Substitutions in a nanobody against mitomycin resistance protein

The target is mitomycin resistance protein: MHPSKVDRHHLLRLTDLPNVGPACEKDLRLIGIRVPAHLHGRDPYDMYAQLCLRTGVVHDHCVIDVFLSIVRFMQGETPRPWWEFSKERKAALAKDAPLTLR

The starting nanobody, numbered sequentially like the target, is: QLQLVETGGGLVKPGGSLRLSCVVSGFSISEYVNAWVRQAPGKELEWVSSILSFMKYSYYEDSVKGRFTISTDNAKNTLYLQMSSLKPEDTAVYYCARGGKRGSPPSMNYEHWGQGTQVTVSS

A model of the two together, with the target as the first chain:
């Protein structure tokens, strides 16, 4: 849904989230996120890594920006376009030696 | 020309260790999901471990957690599987595999495979 149209009080489906269309909804379901409430406590970078590992494909990095936008929205931030997160994501991926999961 | 070549298999006693290597040419391992998959005699293919090297994320099948370590050397374009505390049930042919391209639709299967290396764990 376009961020300007998001209603925090009517979050029934994944597509009610900012920047989430049908393709993103499919990706979220692949990593076990079926409703907006499942985003609580999730790490957007872990979500992206899980998507890549479960599908066996390196997805477009802008998917991280969408995941950042929806996790932060669920934490109480104003809904924002995904491209506003690109600078932050590029800086985070440029850092050396991130921790290995499991 | 795309190529994956596994080495380091052999016969080892229970409790022993082996290090498998997969030297890759024709693509960069940092641009793909890479995996180890094994097939025991008379059994189906079993996923062992995967790595997303550019984010340094790795995942393991439950039965190998704490015993196996997947890693990469991006400068040598090489994937590794360090196996420790080996058990007879780890006996299998081990394959190194590459996932699909960036931006490709989700894939059920790895696209490219090595020829495999035999690991036999026996007294």
């Amino acid at each position: 849904m376009h961020p300007s149209k998001v209603d925090r009080h009517h979050l029934l489906r994944l597509t009610d989230l900012p920047n989430v269309g049908p393709a993103c909804e499919k990706d979220l379901r692949l990593i076990g996120i079926r409703v907006p409430a499942h985003l609580h406590g999730r790490d957007p970078y872990d979500m992206y890594a899980q998507l890549c590992l479960r599908t066996g494909v390196v997805h477009d990095h802008c998917v991280i920006d969408v995941f950042l936008s929806i996790v932060r929205f669920m934490q109480g931030e104003t809904p924002r376009p995904w491209w506003e997160f690109s600078k932050e994501r590029k800086a985070a991926l440029a850092k050396d030696a991130p921790l290995t999961l499991r | 020309q795309l190529q994956l070549v596994e080495t380091g298999g052999g016969l080892v006693k229970p409790g022993g260790s082996l290090r498998l290597s997969c030297v890759v040419s024709g693509f960069s391992i940092s641009e793909y999901v890479n995996a180890w998959v094994r097939q025991a005699p008379g059994k189906e293919l079993e996923w062992v471990s995967s790595i997303l090297s550019f984010m340094k994320y790795s995942y393991y099948e439950d039965s190998v957690k704490g015993r196996f370590t997947i890693s990469t050397d991006n400068a040598k374009n090489t994937l590794y599987l360090q196996m420790s505390s080996l058990k007879p049930e780890d006996t299998a042919v081990y394959y190194c595999a590459r996932g699909g391209k960036r931006g490709s639709p989700p894939s059920m299967n790895y696209e490219h495979w090595g020829q495999g290396t035999q690991v036999t764990v026996s007294s």

All structures and binding effects described here are computed, not measured.

Round 1. What do p.Lys56Asn and p.Tyr57Phe do in the binder's CDR2?

Prediction: The modelled interaction gets weaker, and the starting design remains the incumbent, or best so far. Binder Lys56 grazes target Asp96 and Ala97, while Tyr57 rests against target Asp46 and Ala49. The variant cannot be placed reliably, so its contacts are unknown.

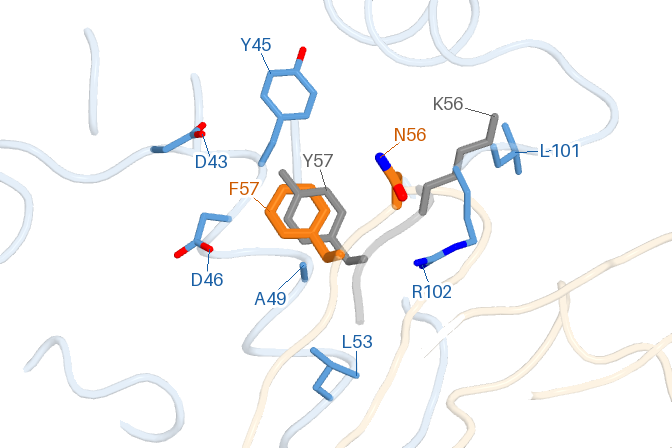
Substitutions p.Lys56Asn and p.Tyr57Phe with target Asp46 and Ala49, showing old side chains gray, new ones orange and target residues blue. These views use one predicted model apiece and draw its polar contacts as dashes; the text counts only contacts that most of the models share.

Round 2. How does the binder fare with p.Val33Ile in CDR1 and p.Pro105Asp in CDR3?

Prediction: The pair is predicted to strengthen binding and is carried forward. Binder Val33 meets target Cys52, Gly56 and Val57; the larger isoleucine meets target Leu53 and Gly56. Position 105 has no stable contact either way, but binder Arg102 gains a salt bridge to target Asp27. Neither substitution can be credited alone.

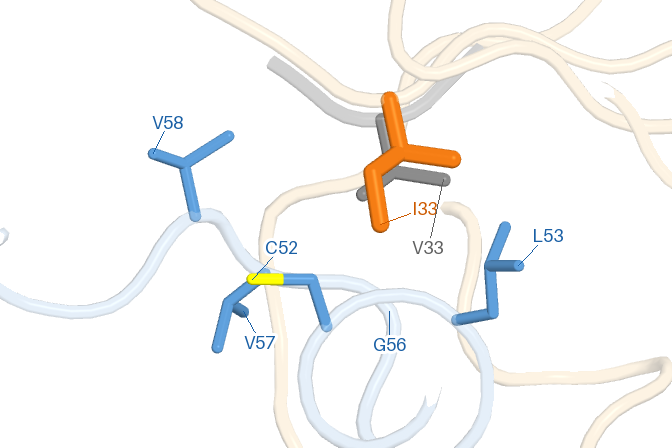
Substitution p.Val33Ile with target Cys52, Leu53, Gly56 and Val57.

Round 3. What follows from p.Tyr57Arg and p.Arg102Tyr?

Prediction: The calculation disfavors them, and the incumbent stays. They replace the binder's ring against target Asp46 and Ala49 and remove the CDR3 charge paired with target Asp27. Losing that bridge may matter, though the new binding geometry is uncertain.

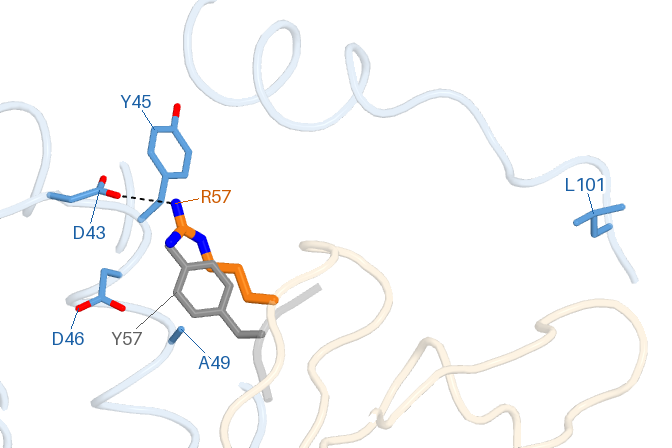
Substitution p.Tyr57Arg with target Asp46 and Ala49.

Round 4. What if CDR3 takes p.Lys101Trp and p.Pro106Gly?

Prediction: The pair is predicted to be deleterious and is dropped. Binder Lys101 only brushes target Thr55 and Val57, and Pro106 has no lasting contact. With no dependable model of the variant complex, contacts do not explain the loss.

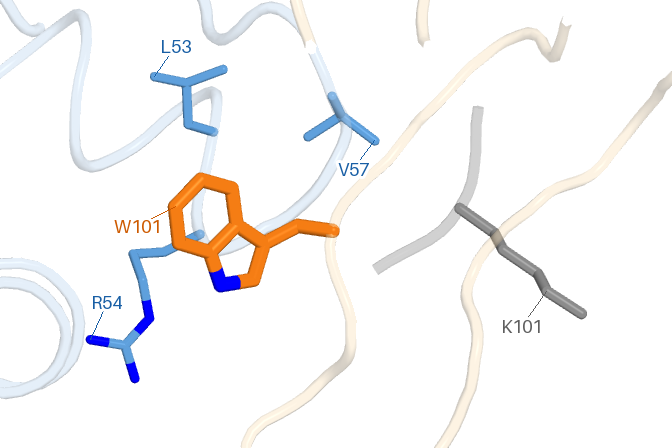
Substitution p.Lys101Trp, overlaid on the incumbent's pose, with target Leu53, Arg54 and Val57.

Round 5. How do p.Leu52Trp in CDR2 and p.Asn109His in CDR3 perform?

Prediction: They are predicted to weaken binding, so neither is kept. Binder Leu52 sits against target Ala49 and Cys52 on a helix, while Asn109 skims target Leu53, Arg54 and Gly56. Tryptophan may be too bulky for this spot, but its placement is unresolved.

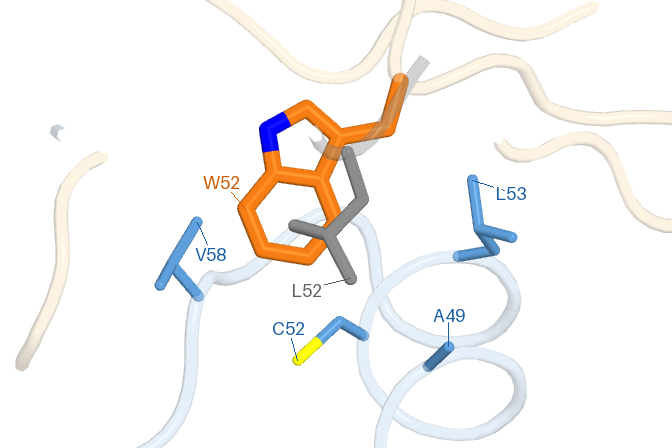
Substitution p.Leu52Trp with target Ala49 and Cys52.

Round 6. What is the effect of p.Ser30Asn in CDR1 with p.Pro106Gly?

Prediction: Modelled binding weakens, leaving the incumbent in place. Neither original residue holds a contact, and the variant has no trustworthy orientation. Glycine might loosen CDR3, here and in round 4, but it is never tested alone.

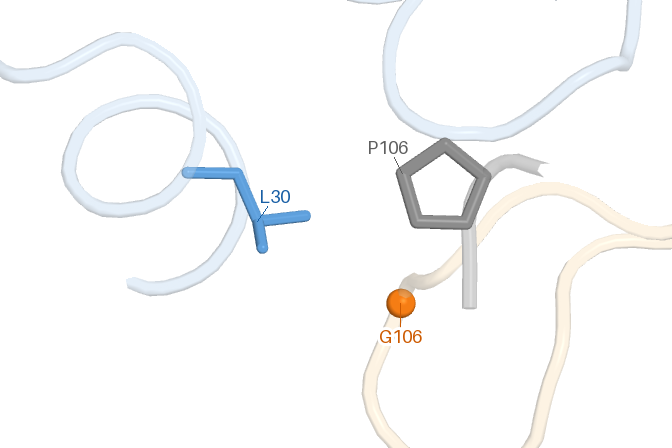
Substitution p.Pro106Gly, overlaid on the incumbent's pose, with target Leu30.

Round 7. What happens when p.Tyr57Arg accompanies p.Lys101Trp?

Prediction: This combination is disfavored by the calculation and discarded. Binder Tyr57 leans on target Asp46 and Ala49, whereas Lys101 is peripheral. The replacements cannot be located with confidence, so the cause stays open.

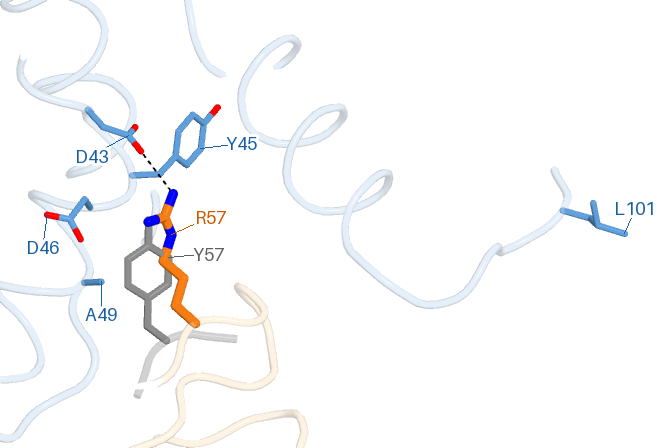
Substitution p.Tyr57Arg with target Tyr45, Asp46 and Ala49.

Round 8. What comes of p.Glu31Asp and p.Ile33Lys in CDR1?

Prediction: The modelled interaction gets much weaker, and the incumbent stands. Binder Glu31 hardly reaches target Val58, but Ile33 lies against target Leu53 and Gly56. Burying a charge on that nonpolar patch is plausibly costly, although no reliable structure shows it.

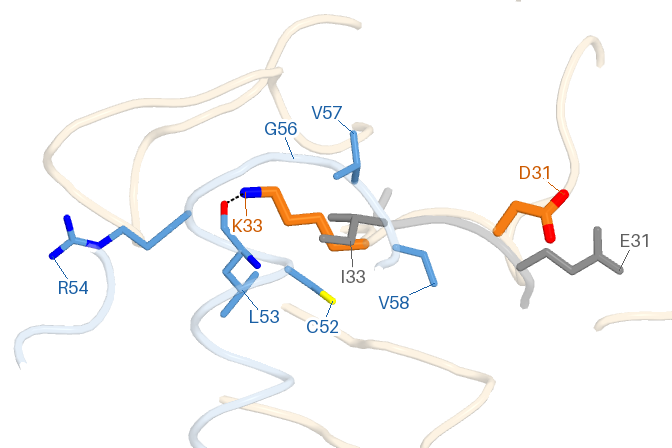
Substitutions p.Glu31Asp and p.Ile33Lys with target Leu53, Gly56 and Val58.

Round 9. How does the binder respond to p.Lys56Gly and p.Asn109Val?

Prediction: Binding is expected to weaken, and both are set aside. Binder Lys56 grazes target Pro98, and Asn109 lightly touches target Leu53, Arg54 and Gly56. These marginal contacts and an uncertain variant structure offer no explanation.

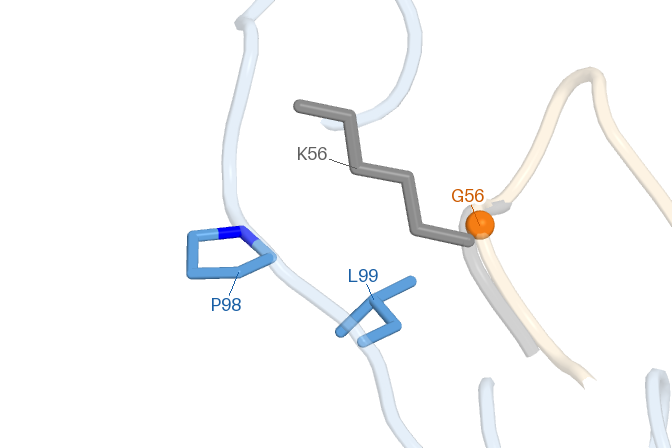
Substitution p.Lys56Gly with target Pro98 and Leu99.

Round 10. What do p.Leu52Ile and, in CDR3, p.Gly100Arg bring?

Prediction: They are predicted to be beneficial and enter the incumbent. Binder Ile52 keeps leucine's contacts with target Ala49 and Cys52. Where Gly100 shares a backbone hydrogen bond with target Gly56, Arg100 bonds to the backbone of target Thr55 and lies along target Val57. Arginine's reach may outweigh the packing lost elsewhere on target Asp46, Leu53 and Val58, but its contribution is not isolated.

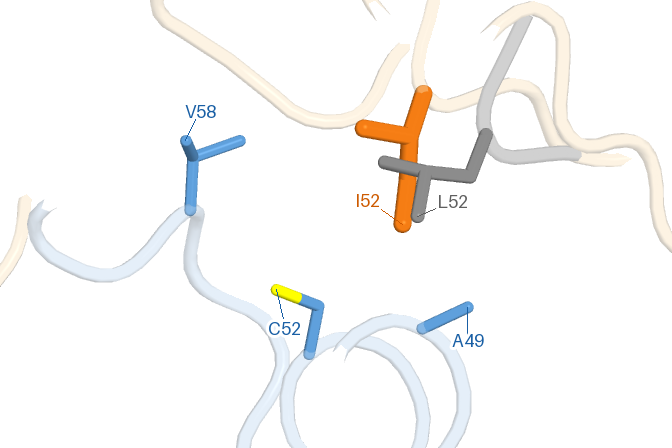
Substitution p.Leu52Ile with target Ala49, Cys52 and Val58.

Round 11. What results from p.Tyr32Phe and p.Arg100His?

Prediction: The calculation disfavors the pair, which is dropped. Either ring at binder position 32 just brushes target Val58. His100 makes a backbone hydrogen bond with target Gly56 but lacks arginine's contacts with target Thr55 and Val57, a possible cause. Binder Tyr59 also loses its hydrogen bond to the backbone of target Ala49.

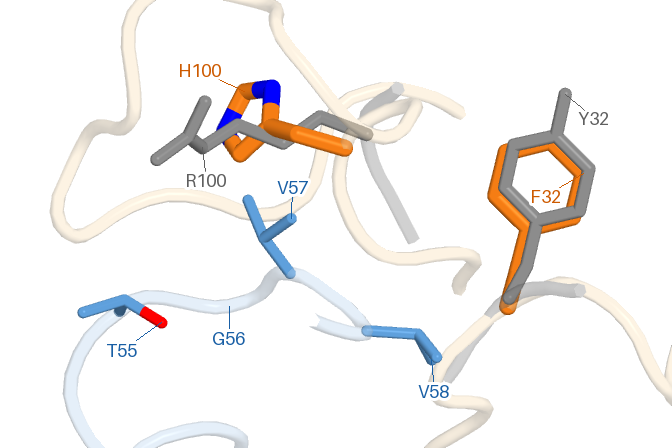
Substitutions p.Tyr32Phe and p.Arg100His with target Thr55 through Val58.

Round 12. What if the binder takes p.Ile33Arg and, in CDR2, p.Phe54Tyr?

Prediction: They are predicted to be strongly deleterious, so the incumbent holds. Binder Ile33 covers target Cys52, Gly56 and Val57, and Phe54 nestles among target Tyr48, His61, Ile64 and Leu93. Both substitutions add polarity at largely nonpolar sites, a plausible penalty, though the variant's arrangement is undetermined.

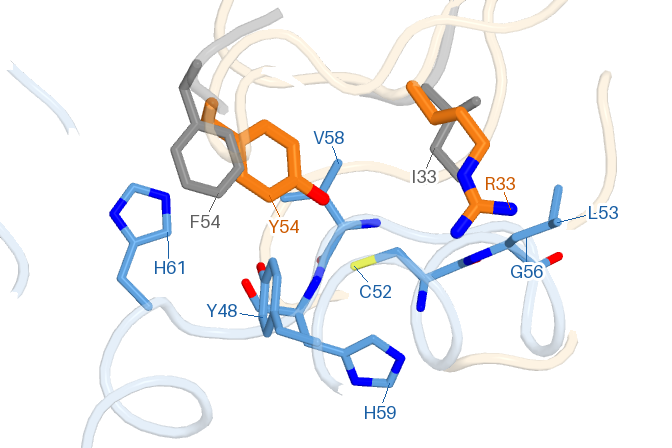
Substitutions p.Ile33Arg and p.Phe54Tyr, overlaid on the incumbent's pose, with target Tyr48, Cys52 and His61.

Round 13. How do p.Ile33Val and p.Arg102Thr fare?

Prediction: Computed binding weakens sharply, and neither is retained. Binder Val33 still meets target Cys52 and Gly56, exchanging target Val57 for Leu53. Arg102 touches target Val57 and hydrogen-bonds to the backbone of target Val58, whereas the shorter threonine holds no contact. Binder Arg100 also loses target Thr55 and Val57, suggesting that CDR3's grip suffers.

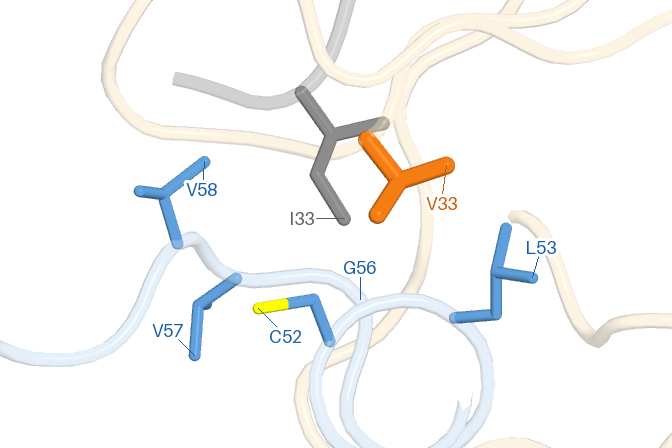
Substitution p.Ile33Val with target Cys52, Leu53 and Gly56.

Round 14. What about p.Tyr57Phe with p.Arg102Thr?

Prediction: The pair is predicted to weaken binding, and the incumbent is unchanged. Binder Phe57 still touches target Ala49 but, lacking the hydroxyl, loses tyrosine's hydrogen bond to target Asp46. Thr102 merely skims target Val57 and Val58, without arginine's backbone bond. Either polar loss could contribute.

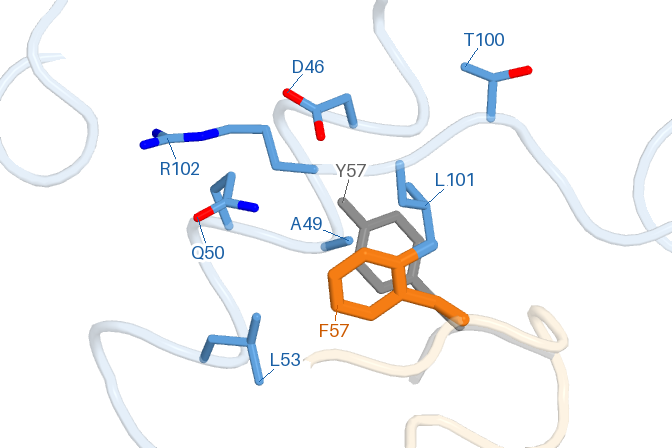
Substitution p.Tyr57Phe with target Asp46 and Ala49.

Round 15. Where do p.Ile52Tyr and p.Arg102Leu lead?

Prediction: They are predicted to be neutral and are not adopted. Binder Tyr52 keeps target Cys52 and trades target Ala49 for Val58. Leu102 stays against target Val57 but forfeits the bond to target Val58. New packing by binder Ile33 and Tyr57 may offset this and losses at binder Phe54 and Lys56.

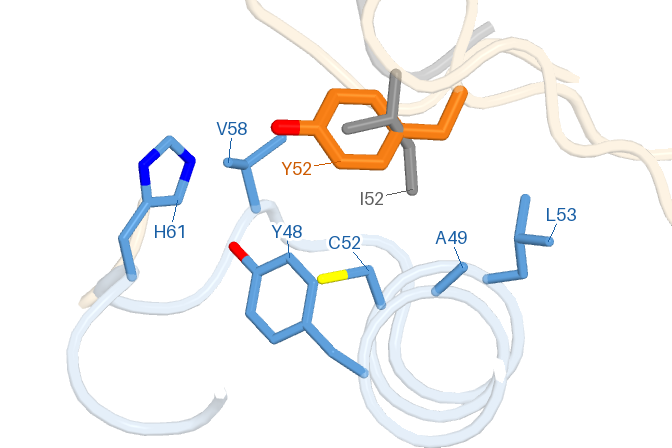
Substitution p.Ile52Tyr with target Ala49, Cys52 and Val58.

Round 16. What happens with p.Tyr57Arg and p.Tyr59Glu in CDR2?

Prediction: The modelled interaction gets much stronger, giving a new incumbent. Binder Arg57 replaces tyrosine's hydrogen bond to target Asp46 with a salt bridge and still touches target Ala49. Glu59 gives up target Ala49, stays against target Leu53 and forms a salt bridge with target Arg54. Matching both charges on this helix probably explains the gain. Arg57 appears in disfavored pairs in rounds 3 and 7, so its value may depend on its partner.

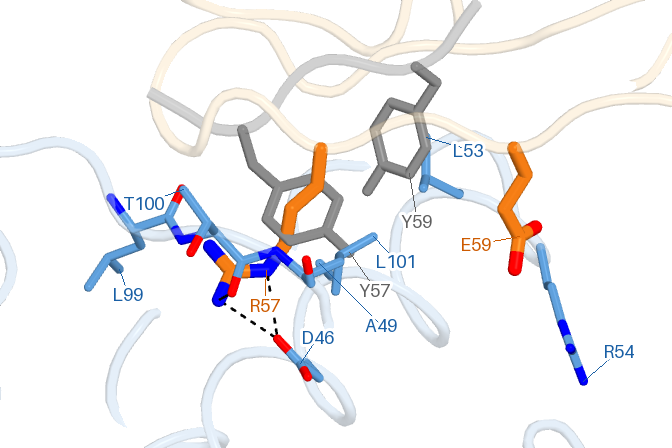
Substitutions p.Tyr57Arg and p.Tyr59Glu with target Asp46, Ala49, Leu53 and Arg54.

Round 17. What do p.Met55Leu and p.Glu59Tyr do in CDR2?

Prediction: They are disfavored by the calculation and left behind. Binder Leu55 keeps methionine's contacts with target Tyr48 and Ala49 but misses target Tyr45. Tyr59 hydrogen-bonds to target Asp46 instead of bridging to target Arg54. The lost charge pair and the shorter reach of leucine may both count.

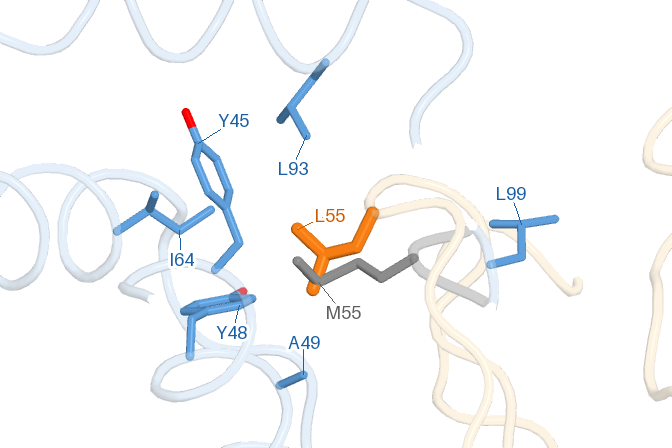
Substitution p.Met55Leu with target Tyr45, Tyr48 and Ala49.

Round 18. What follows from p.Glu59Asn and p.Lys101Tyr?

Prediction: They are predicted to weaken binding greatly, and the incumbent remains. Binder position 101 grazes target Val57 either way. The shorter, uncharged Asn59 loses the bridge to target Arg54 and scarcely reaches target Leu53, while binder Asn109 loses target Arg54 and Thr55. This again points to Glu59 without isolating it.

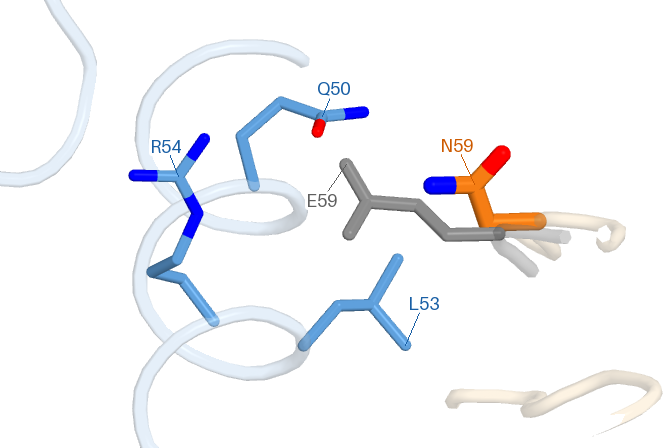
Substitution p.Glu59Asn with target Gln50, Leu53 and Arg54.

The best design overall comes from round 16 and carries p.Val33Ile, p.Leu52Ile, p.Tyr57Arg, p.Tyr59Glu, p.Gly100Arg and p.Pro105Asp. It is predicted to bind far better than the start, with moderate confidence in the modelled interface.

Its sequence is: QLQLVETGGGLVKPGGSLRLSCVVSGFSISEYINAWVRQAPGKELEWVSSIISFMKRSEYEDSVKGRFTISTDNAKNTLYLQMSSLKPEDTAVYYCARGRKRGSDPSMNYEHWGQGTQVTVSS

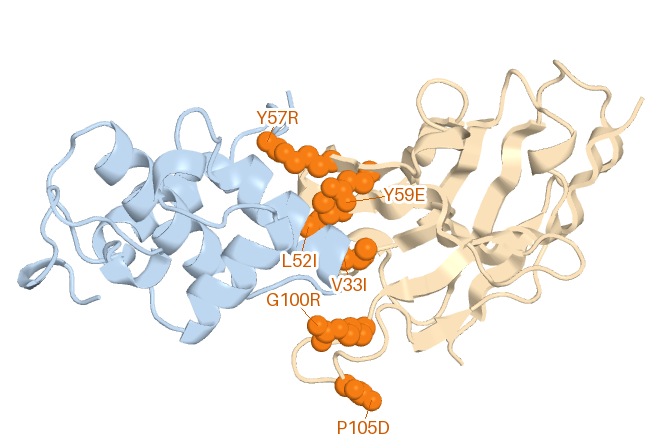
The final complex, with the target pale blue, the binder pale orange and substituted side chains as orange spheres.

The predictions favor a binder with nonpolar packing flanked by complementary charges. Binder Ile33 covers target Cys52, Leu53 and Gly56 through Val58, and Ile52 meets target Ala49, Cys52 and Leu53. The ring of binder Phe54 rests on target Val58 and His61, and the flexible Met55 on target Tyr45, Tyr48 and Ala49. The largest predicted gain comes from positive Arg57 and negative Glu59 together, facing target Asp46 and Arg54.

In CDR3, the calculation favors long hydrogen-bond donors along the target's helix end and adjoining loop. Binder Arg100 bonds to the backbone of target Thr55 and Gly56, and Arg102 to that of target Val58 while pairing with target Asp60. The smaller binder Asn109 adds a bond to the backbone of target Arg54.

Because every substitution is tested in a pair, the warnings are inferences. The predictions argue most strongly against positive charge at binder position 33, and also against giving up Glu59, or introducing tryptophan at 52, phenylalanine at 57, histidine at 100, aromatics at 101, threonine at 102 or glycine at 106.